Scientist: The target is the EIIB domain of the mannose-specific PTS component EIIAB from Escherichia coli O157:H7: GPNDYMVIGLARIDDRLIHGQVATRWTKETNVSRIIVVSDEVAADTVRKTLLTQVAPPGVTAHVVDVAKMIRVYNNPKYAGERVMLLFTNPTDVERLVEGGVKITSVNVGGMAFRQGKTQVNNAVSVDEKDIEAFKKLNARGIELEVRKVSTDPKLKMMDLISK

The starting minibinder is: NFKKNVIENFLFEVNEMKQMNKEERKEELEQLKSERKTIKKRYDKSGSEEDKFLLFITDLLIEEYEKQ

Modelled complex:
């Protein structure tokens, strides 16, 4: 049936993860009960993982998992019908999750900070070749890739920002 | 609510442990023991009730893995 799996209320890339009012506001507007940070890098970082599980807004539980664990969580009938927010730091981990069978129809790109080796494509998003490759794979699967910092912003198309 | 968040995460982790195969459990147990060392060092410096509780729950999770 339609509630045999977790319901993904929002899949968002924001490399600052759970911070400030932006993440809290998205949580309320999407009516999620859980925020799940999906990142191999963050899941391996004990201090960061511990801090992230403690910053969830009232009424919401936060978890940090690697991609493999998220695939198992998605398929676990104990969480069937639960409405969740997935937070990622990059599109590669999103593509890995989708390849593992997790149904995602839309990805919000909220922020990808500039770092050495990346190209800034707007004021909130910087990408390298690995990021571009992952976005292309997600787009080829028919997944919407939209850029908004907050829910009231107009959607920009991620593919427009990385095309020449 | 610190304790509630720690307990909810513990329950989440135990449930996910049950979905793992033997090799995955072995790898996660090794990682969890490494995490325990970090948590222990933090508690040794802070002496806080929060770190003490986190260490206690971490030990319970390790025990659950070792029962397998």
């Amino acid at each position: 049936g339609p509630n045999d799996y977790m319901v993904i209320g929002l899949a968002r890339i924001d490399d600052r993860l759970i911070h400030g009012q932006v993440a809290t506001r998205w949580t309320k507007e999407t009516n999620v009960s859980r925020i799940i940070v999906v990142s191999d890098e963050v899941a391996a970082d004990t201090v960061r993982k511990t801090l992230l599980t403690q910053v969830a807004p009232p009424g919401v539980t936060a978890h940090v998992v690697d991609v493999a664990k998220m695939i198992r969580v998605y398929n676990n009938p104990k969480y069937a019908g639960e409405r969740v927010m997935l937070l990622f730091t990059n599109p590669t981990d999103v593509e890995r999750l989708v390849e593992g069978g997790v149904k995602i129809t839309s990805v919000n790109v909220g922020g990808m900070a500039f770092r050495q080796g990346k190209t800034q494509v707007n004021n909130a998003v910087s990408v390298d070749e690995k990021d571009i490759e992952a976005f292309k794979k997600l787009n080829a699967r028919g997944i919407e890739l939209e850029v908004r910092k907050v829910s009231t912003d107009p959607k920009l198309k991620m593919m427009d920002l990385i095309s020449k | 609510n610190f304790k509630k968040n720690v307990i909810e995460n513990f329950l989440f982790e135990v449930n996910e442990m049950k979905q793992m195969n033997k090799e995955e459990r072995k790898e996660e147990l090794e990682q969890l023991k490494s995490e325990r060392k970090t948590i222990k060092k933090r508690y040794d410096k802070s002496g806080s009730e929060e770190d003490k509780f986190l260490l206690f729950i971490t030990d319970l999770l390790i025990e659950e893995y070792e029962k397998q």

Colleague: Every structure and outcome here is predicted; none is measured.

Scientist: Binder Glu24 forms a salt bridge with target Arg72. Would E24W be a predicted upgrade for binding?

Colleague: No, a large downgrade, with no reliable placement on the target. Losing the charge pair, adding a bulky ring, or both could be responsible.

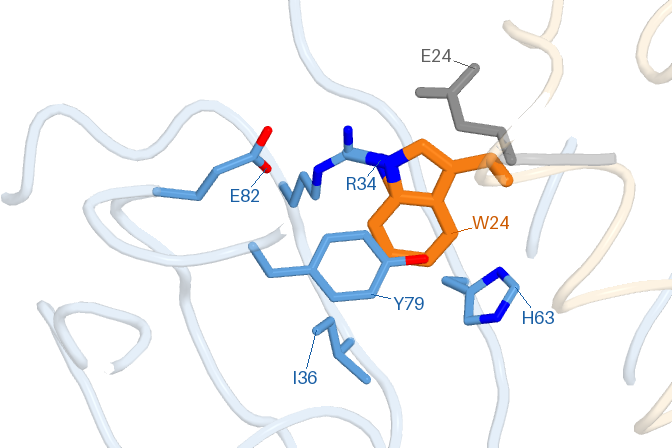
E24W, with the old binder overlaid on the new pose: old side chain gray, new one orange, and target Arg34, Ile36, His63, Tyr79 and Glu82 blue. Dashes in these pictures mark polar contacts in a single prediction; the text follows the consensus of the predictions, so the two can differ.

Scientist: F2S/M20W/T38L changes residues resting against target Gln54, Arg72 and Thr46, respectively. Which is predicted to bind more tightly, this mutant or the starting design?

Colleague: The starting design, by far. The mutant finds no convincing binding position, and no single edit can be blamed.

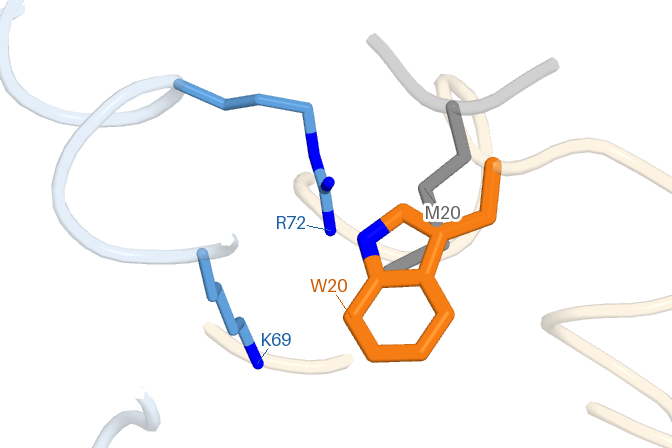
M20W beside target Lys69 and Arg72.

Scientist: Binder Glu35 pairs with target Lys49 and, like binder Thr38, touches target Thr46. Binder Arg42 grazes target Val47. How does E35H/T38F/R42K alter predicted recognition?

Colleague: It worsens. The new histidine hydrogen-bonds to target Thr50, and the phenylalanine reaches target Val47 and Thr50. These and other gains may not repay the lost salt bridge and lost contacts with target Ala43, Arg72 and Asn76.

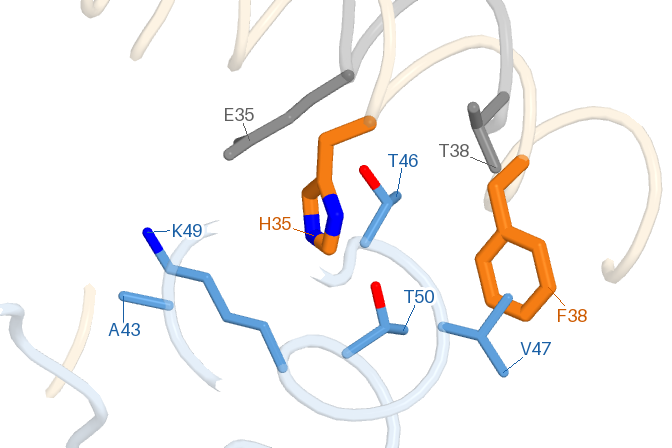
E35H/T38F with target Ala43, Thr46, Val47, Lys49 and Thr50.

Scientist: In the binder's first helix, Phe12 lies against target His63, Val65, Val73 and Tyr79. Binder Glu13 pairs with target Lys69, while binder Glu16 contacts target Lys69, Val73 and Asn76. Is F12N/E13Y/E16V modelled as stronger or weaker?

Colleague: Much weaker, without a dependable pose. Removing an aromatic anchor and two acids together probably dismantles the centre of the interface.

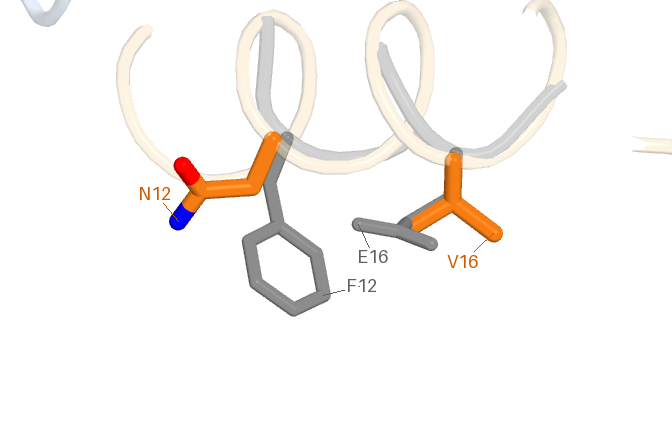
F12N/E16V, with the old binder overlaid on the new pose and no target residue near enough to draw.

Scientist: Binder Gln19, at the end of that helix, only brushes target Arg72 and Asn76. Would Q19M make a stronger or weaker candidate?

Colleague: Far stronger, the predictions suggest, and it becomes the current lead. Methionine settles against target Asn76 and Pro77, and the backbone of binder Asn15 gains a hydrogen bond to that asparagine, though binder Ile39 leaves target Thr46. A flexible, nonpolar side chain likely suits the proline ring better than an amide does.

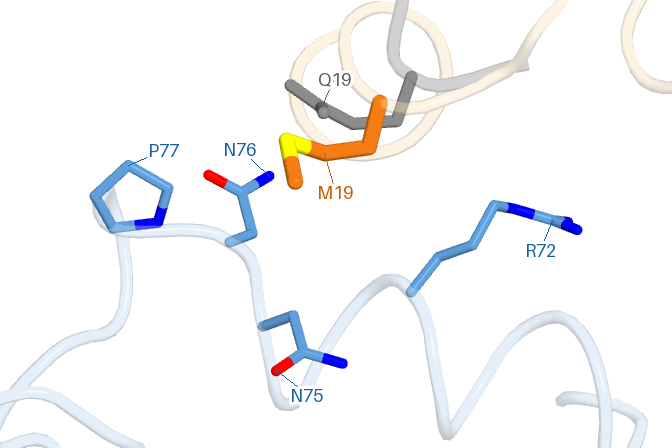
Q19M with target Arg72, Asn75, Asn76 and Pro77.

Scientist: Binder Glu16 now leans on target Lys69 and Val73. Would E16D make a poorer binder in the predictions?

Colleague: No, a much better one, so it joins Q19M in the current lead. Aspartate gives up target Val73, keeps Lys69 and forms a salt bridge with Arg72. Binder Phe12 also reaches target Lys69. The charge is unchanged, so the shorter side chain probably positions it better.

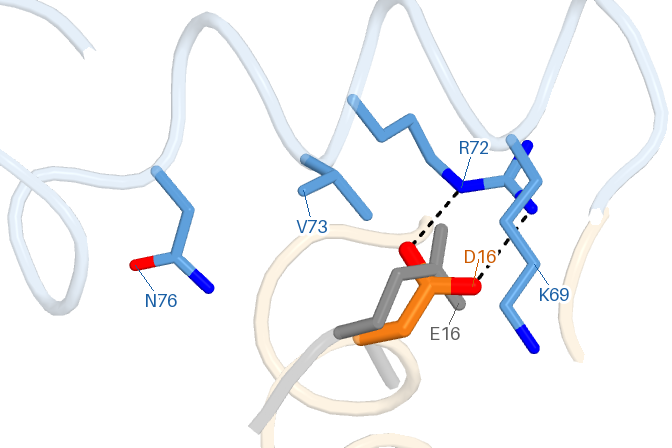
E16D with target Lys69, Arg72, Val73 and Asn76.

Scientist: Binder Asn5 hydrogen-bonds to target Gln54, binder Ser34 has no lasting contact, and binder Glu35 meets target Thr46 and Lys49. Would N5R/S34Y/E35D be a predicted upgrade?

Colleague: More of a wash, so the current lead stays. Arginine hydrogen-bonds to the target backbone at Ala56, Pro57 and Val60, tyrosine merely skims the surface, and aspartate keeps the salt bridge. Contacts lost by binder Asn9 and Asn15 may offset the gains.

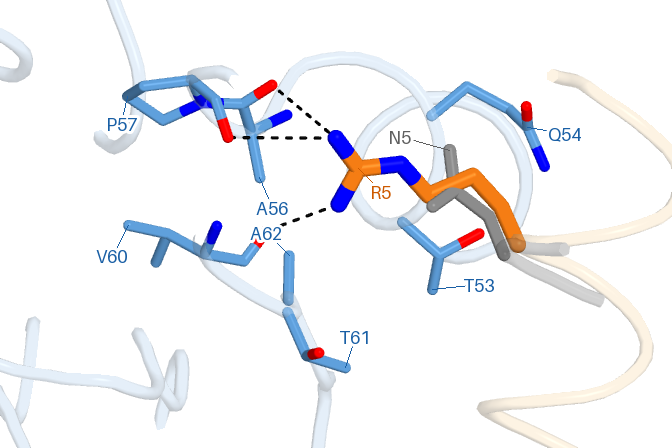
N5R with target Thr53, Gln54, Ala56, Pro57, Val60, Thr61 and Ala62.

Scientist: N5R/E13D/T38V changes residues touching target Gln54, Lys69 and Thr46, respectively. Which is expected to bind more tightly, mutant or current lead?

Colleague: The mutant, slightly, and all three edits carry forward. Arginine makes the same backbone bonds, this time without those losses, while aspartate and valine preserve the old contacts. Binder Glu8 gains a hydrogen bond to target Thr61, and binder Arg42 closes on target Val47. The added contacts plausibly help, but no edit earns the credit alone.

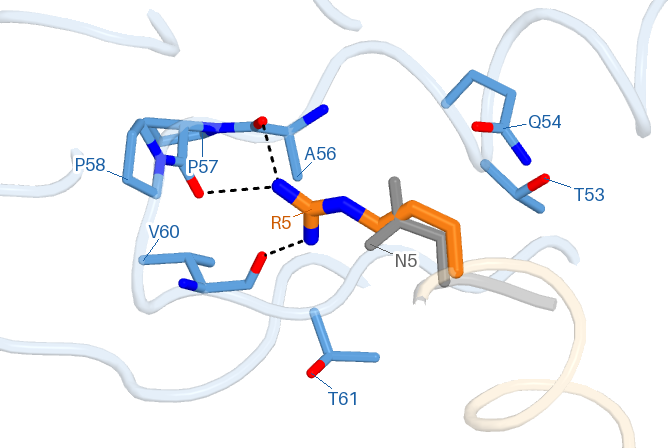
N5R with target Thr53, Gln54, Ala56, Pro57, Pro58, Val60 and Thr61.

Scientist: E8Q/E35Q/V38T changes the residues holding target Thr61, Lys49 and Thr46. How does it alter modelled recognition?

Colleague: Recognition is essentially unchanged, and the edits are set aside. Packing persists, the hydrogen bond to target Thr61 goes, and the salt bridge to Lys49 becomes a hydrogen bond. Neither negative charge seems essential.

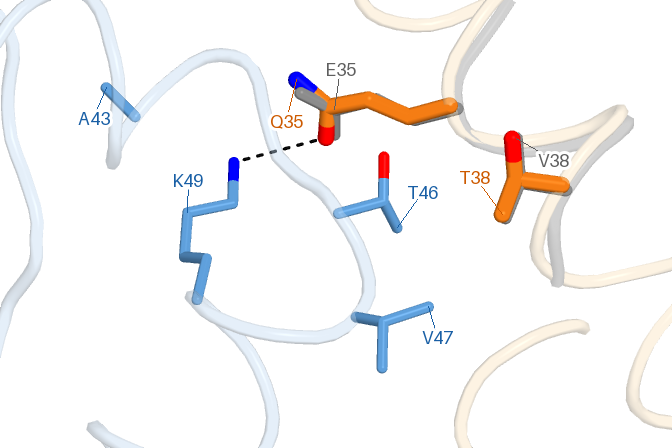
E35Q/V38T with target Ala43, Thr46, Val47 and Lys49.

Scientist: Binder Arg5 grips the target loop around Pro57, while binder Met20 and Val38 touch target Arg72 and Thr46, respectively. Is R5N/M20Y/V38R predicted to be stronger or weaker than the current lead?

Colleague: Far weaker. Asparagine bonds to target Gln54 but loses the backbone bonds, tyrosine hydrogen-bonds to target Arg72, and binder Arg38 finds no stable partner. Binder Phe12 also slips from target Val65. Earlier leads managed with Asn5, so the other edits probably contribute.

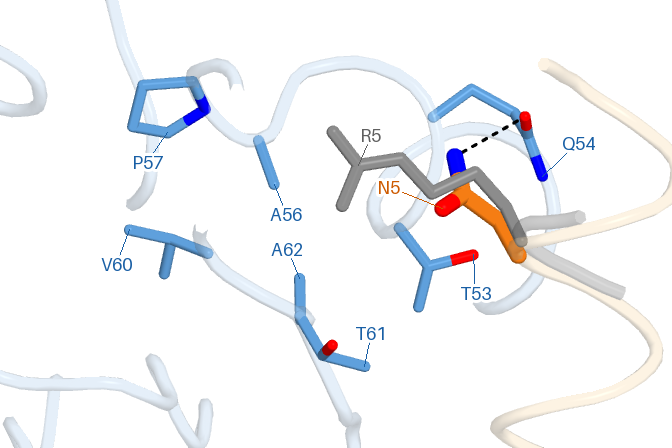
R5N with target Thr53, Gln54, Ala56, Pro57, Val60, Thr61 and Ala62.

Scientist: Binder Glu35 still meets target Thr46 and Lys49. Would E35D alone make a stronger or weaker candidate?

Colleague: Neither; predicted binding is equivalent, and the glutamate stays. Aspartate touches target Thr46 but loses the salt bridge, again suggesting that this pair is dispensable.

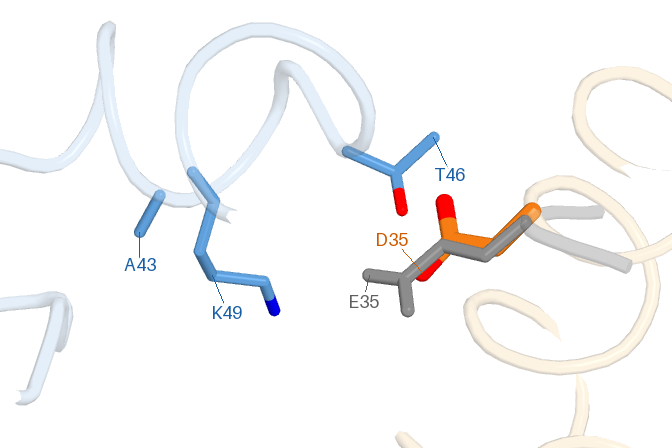
E35D with target Ala43, Thr46 and Lys49.

Scientist: R5V/F12S/E35N replaces the binder's loop-gripping arginine, its central aromatic ring and its partner for target Lys49. Would predicted binding be poorer?

Colleague: Yes, far poorer, with no trustworthy pose. Both mutants lacking Phe12 end this way, which points to the ring, although each carries other edits.

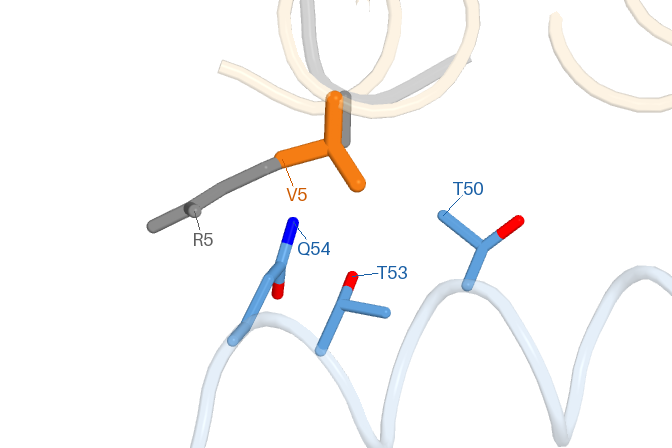
R5V, with the old binder overlaid on the new pose, near target Thr50, Thr53 and Gln54.

Scientist: Met20, in a binder loop, rests on target Arg72. Would M20S be a computed upgrade?

Colleague: No, a wash, so methionine remains. Serine hydrogen-bonds to that arginine and binder Glu24 presses against it, perhaps compensating for the lost packing.

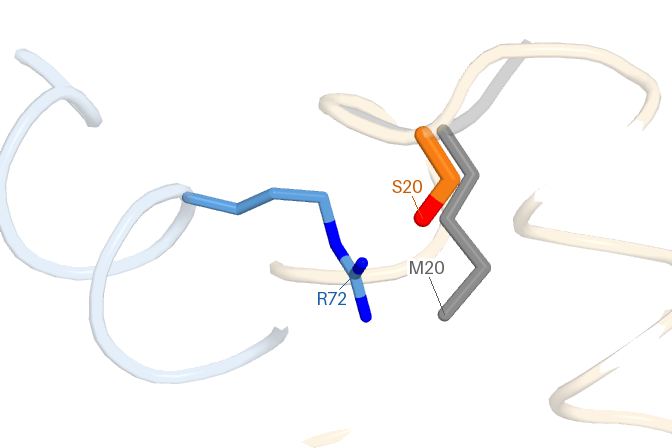
M20S beside target Arg72.

Scientist: Arg42, in the binder's second helix, lies against target Val47. Which is predicted to bind more tightly, R42I or the current lead?

Colleague: They look equivalent, and the current lead stands. Isoleucine hardly reaches the valine, so that contact probably contributes little.

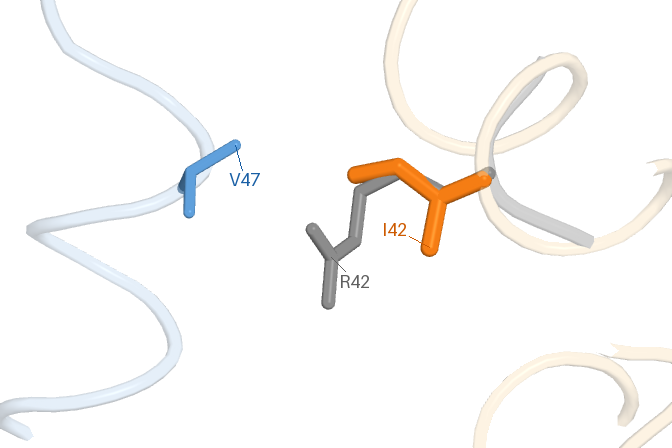
R42I beside target Val47.

Scientist: R42I/E49D/L54N also changes the binder's third helix, where Glu49 has no persistent contact and Leu54 grazes target Thr50. How does predicted recognition change?

Colleague: Hardly at all. Aspartate makes no lasting contact, while isoleucine and asparagine only brush the target, suggesting that these positions are peripheral.

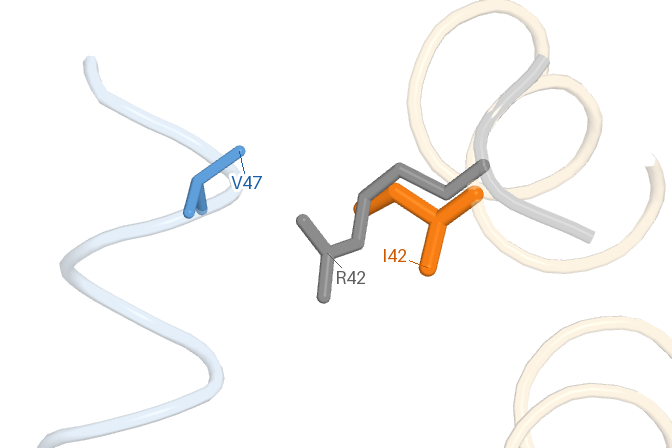
R42I in the combined mutant, beside target Val47.

Scientist: Which design is best overall?

Colleague: The one carrying N5R/E13D/E16D/Q19M/T38V, predicted to bind far better than the start: NFKKRVIENFLFDVNDMKMMNKEERKEELEQLKSERKVIKKRYDKSGSEEDKFLLFITDLLIEEYEKQ

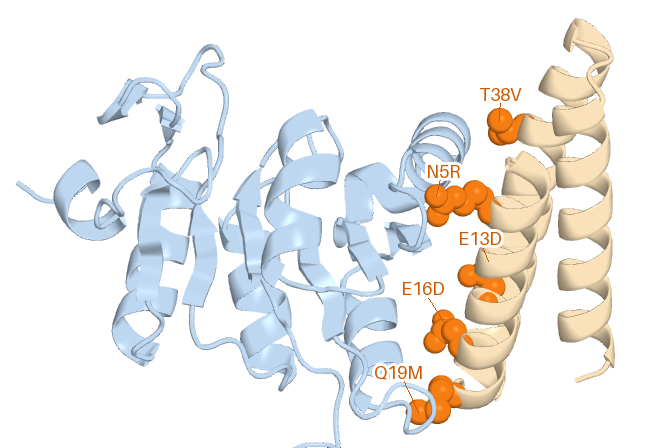
The final complex, with the target pale blue, the binder pale orange and side chains that differ from the start as orange spheres.

Scientist: What does this target want from a binder?

Colleague: The predictions favor an interface carried by the binder's first helix. The clearest preferences are nonpolar methionine at 19, against target Asn76 and Pro77, and a short acid at 16, beside target Lys69 and Arg72. Less directly, they support an aromatic ring at binder position 12, an acid at 13 and perhaps arginine at 5 to reach the target's backbone.

In the second helix, they favor keeping Glu24 opposite target Arg72, with a small threonine or valine at binder position 38. Binder positions 35 and 42 tolerate some variety. They argue against tryptophan at 24 and, from combined edits only, against small polar residues at 12, large aromatics at 20 and bulky side chains at 38.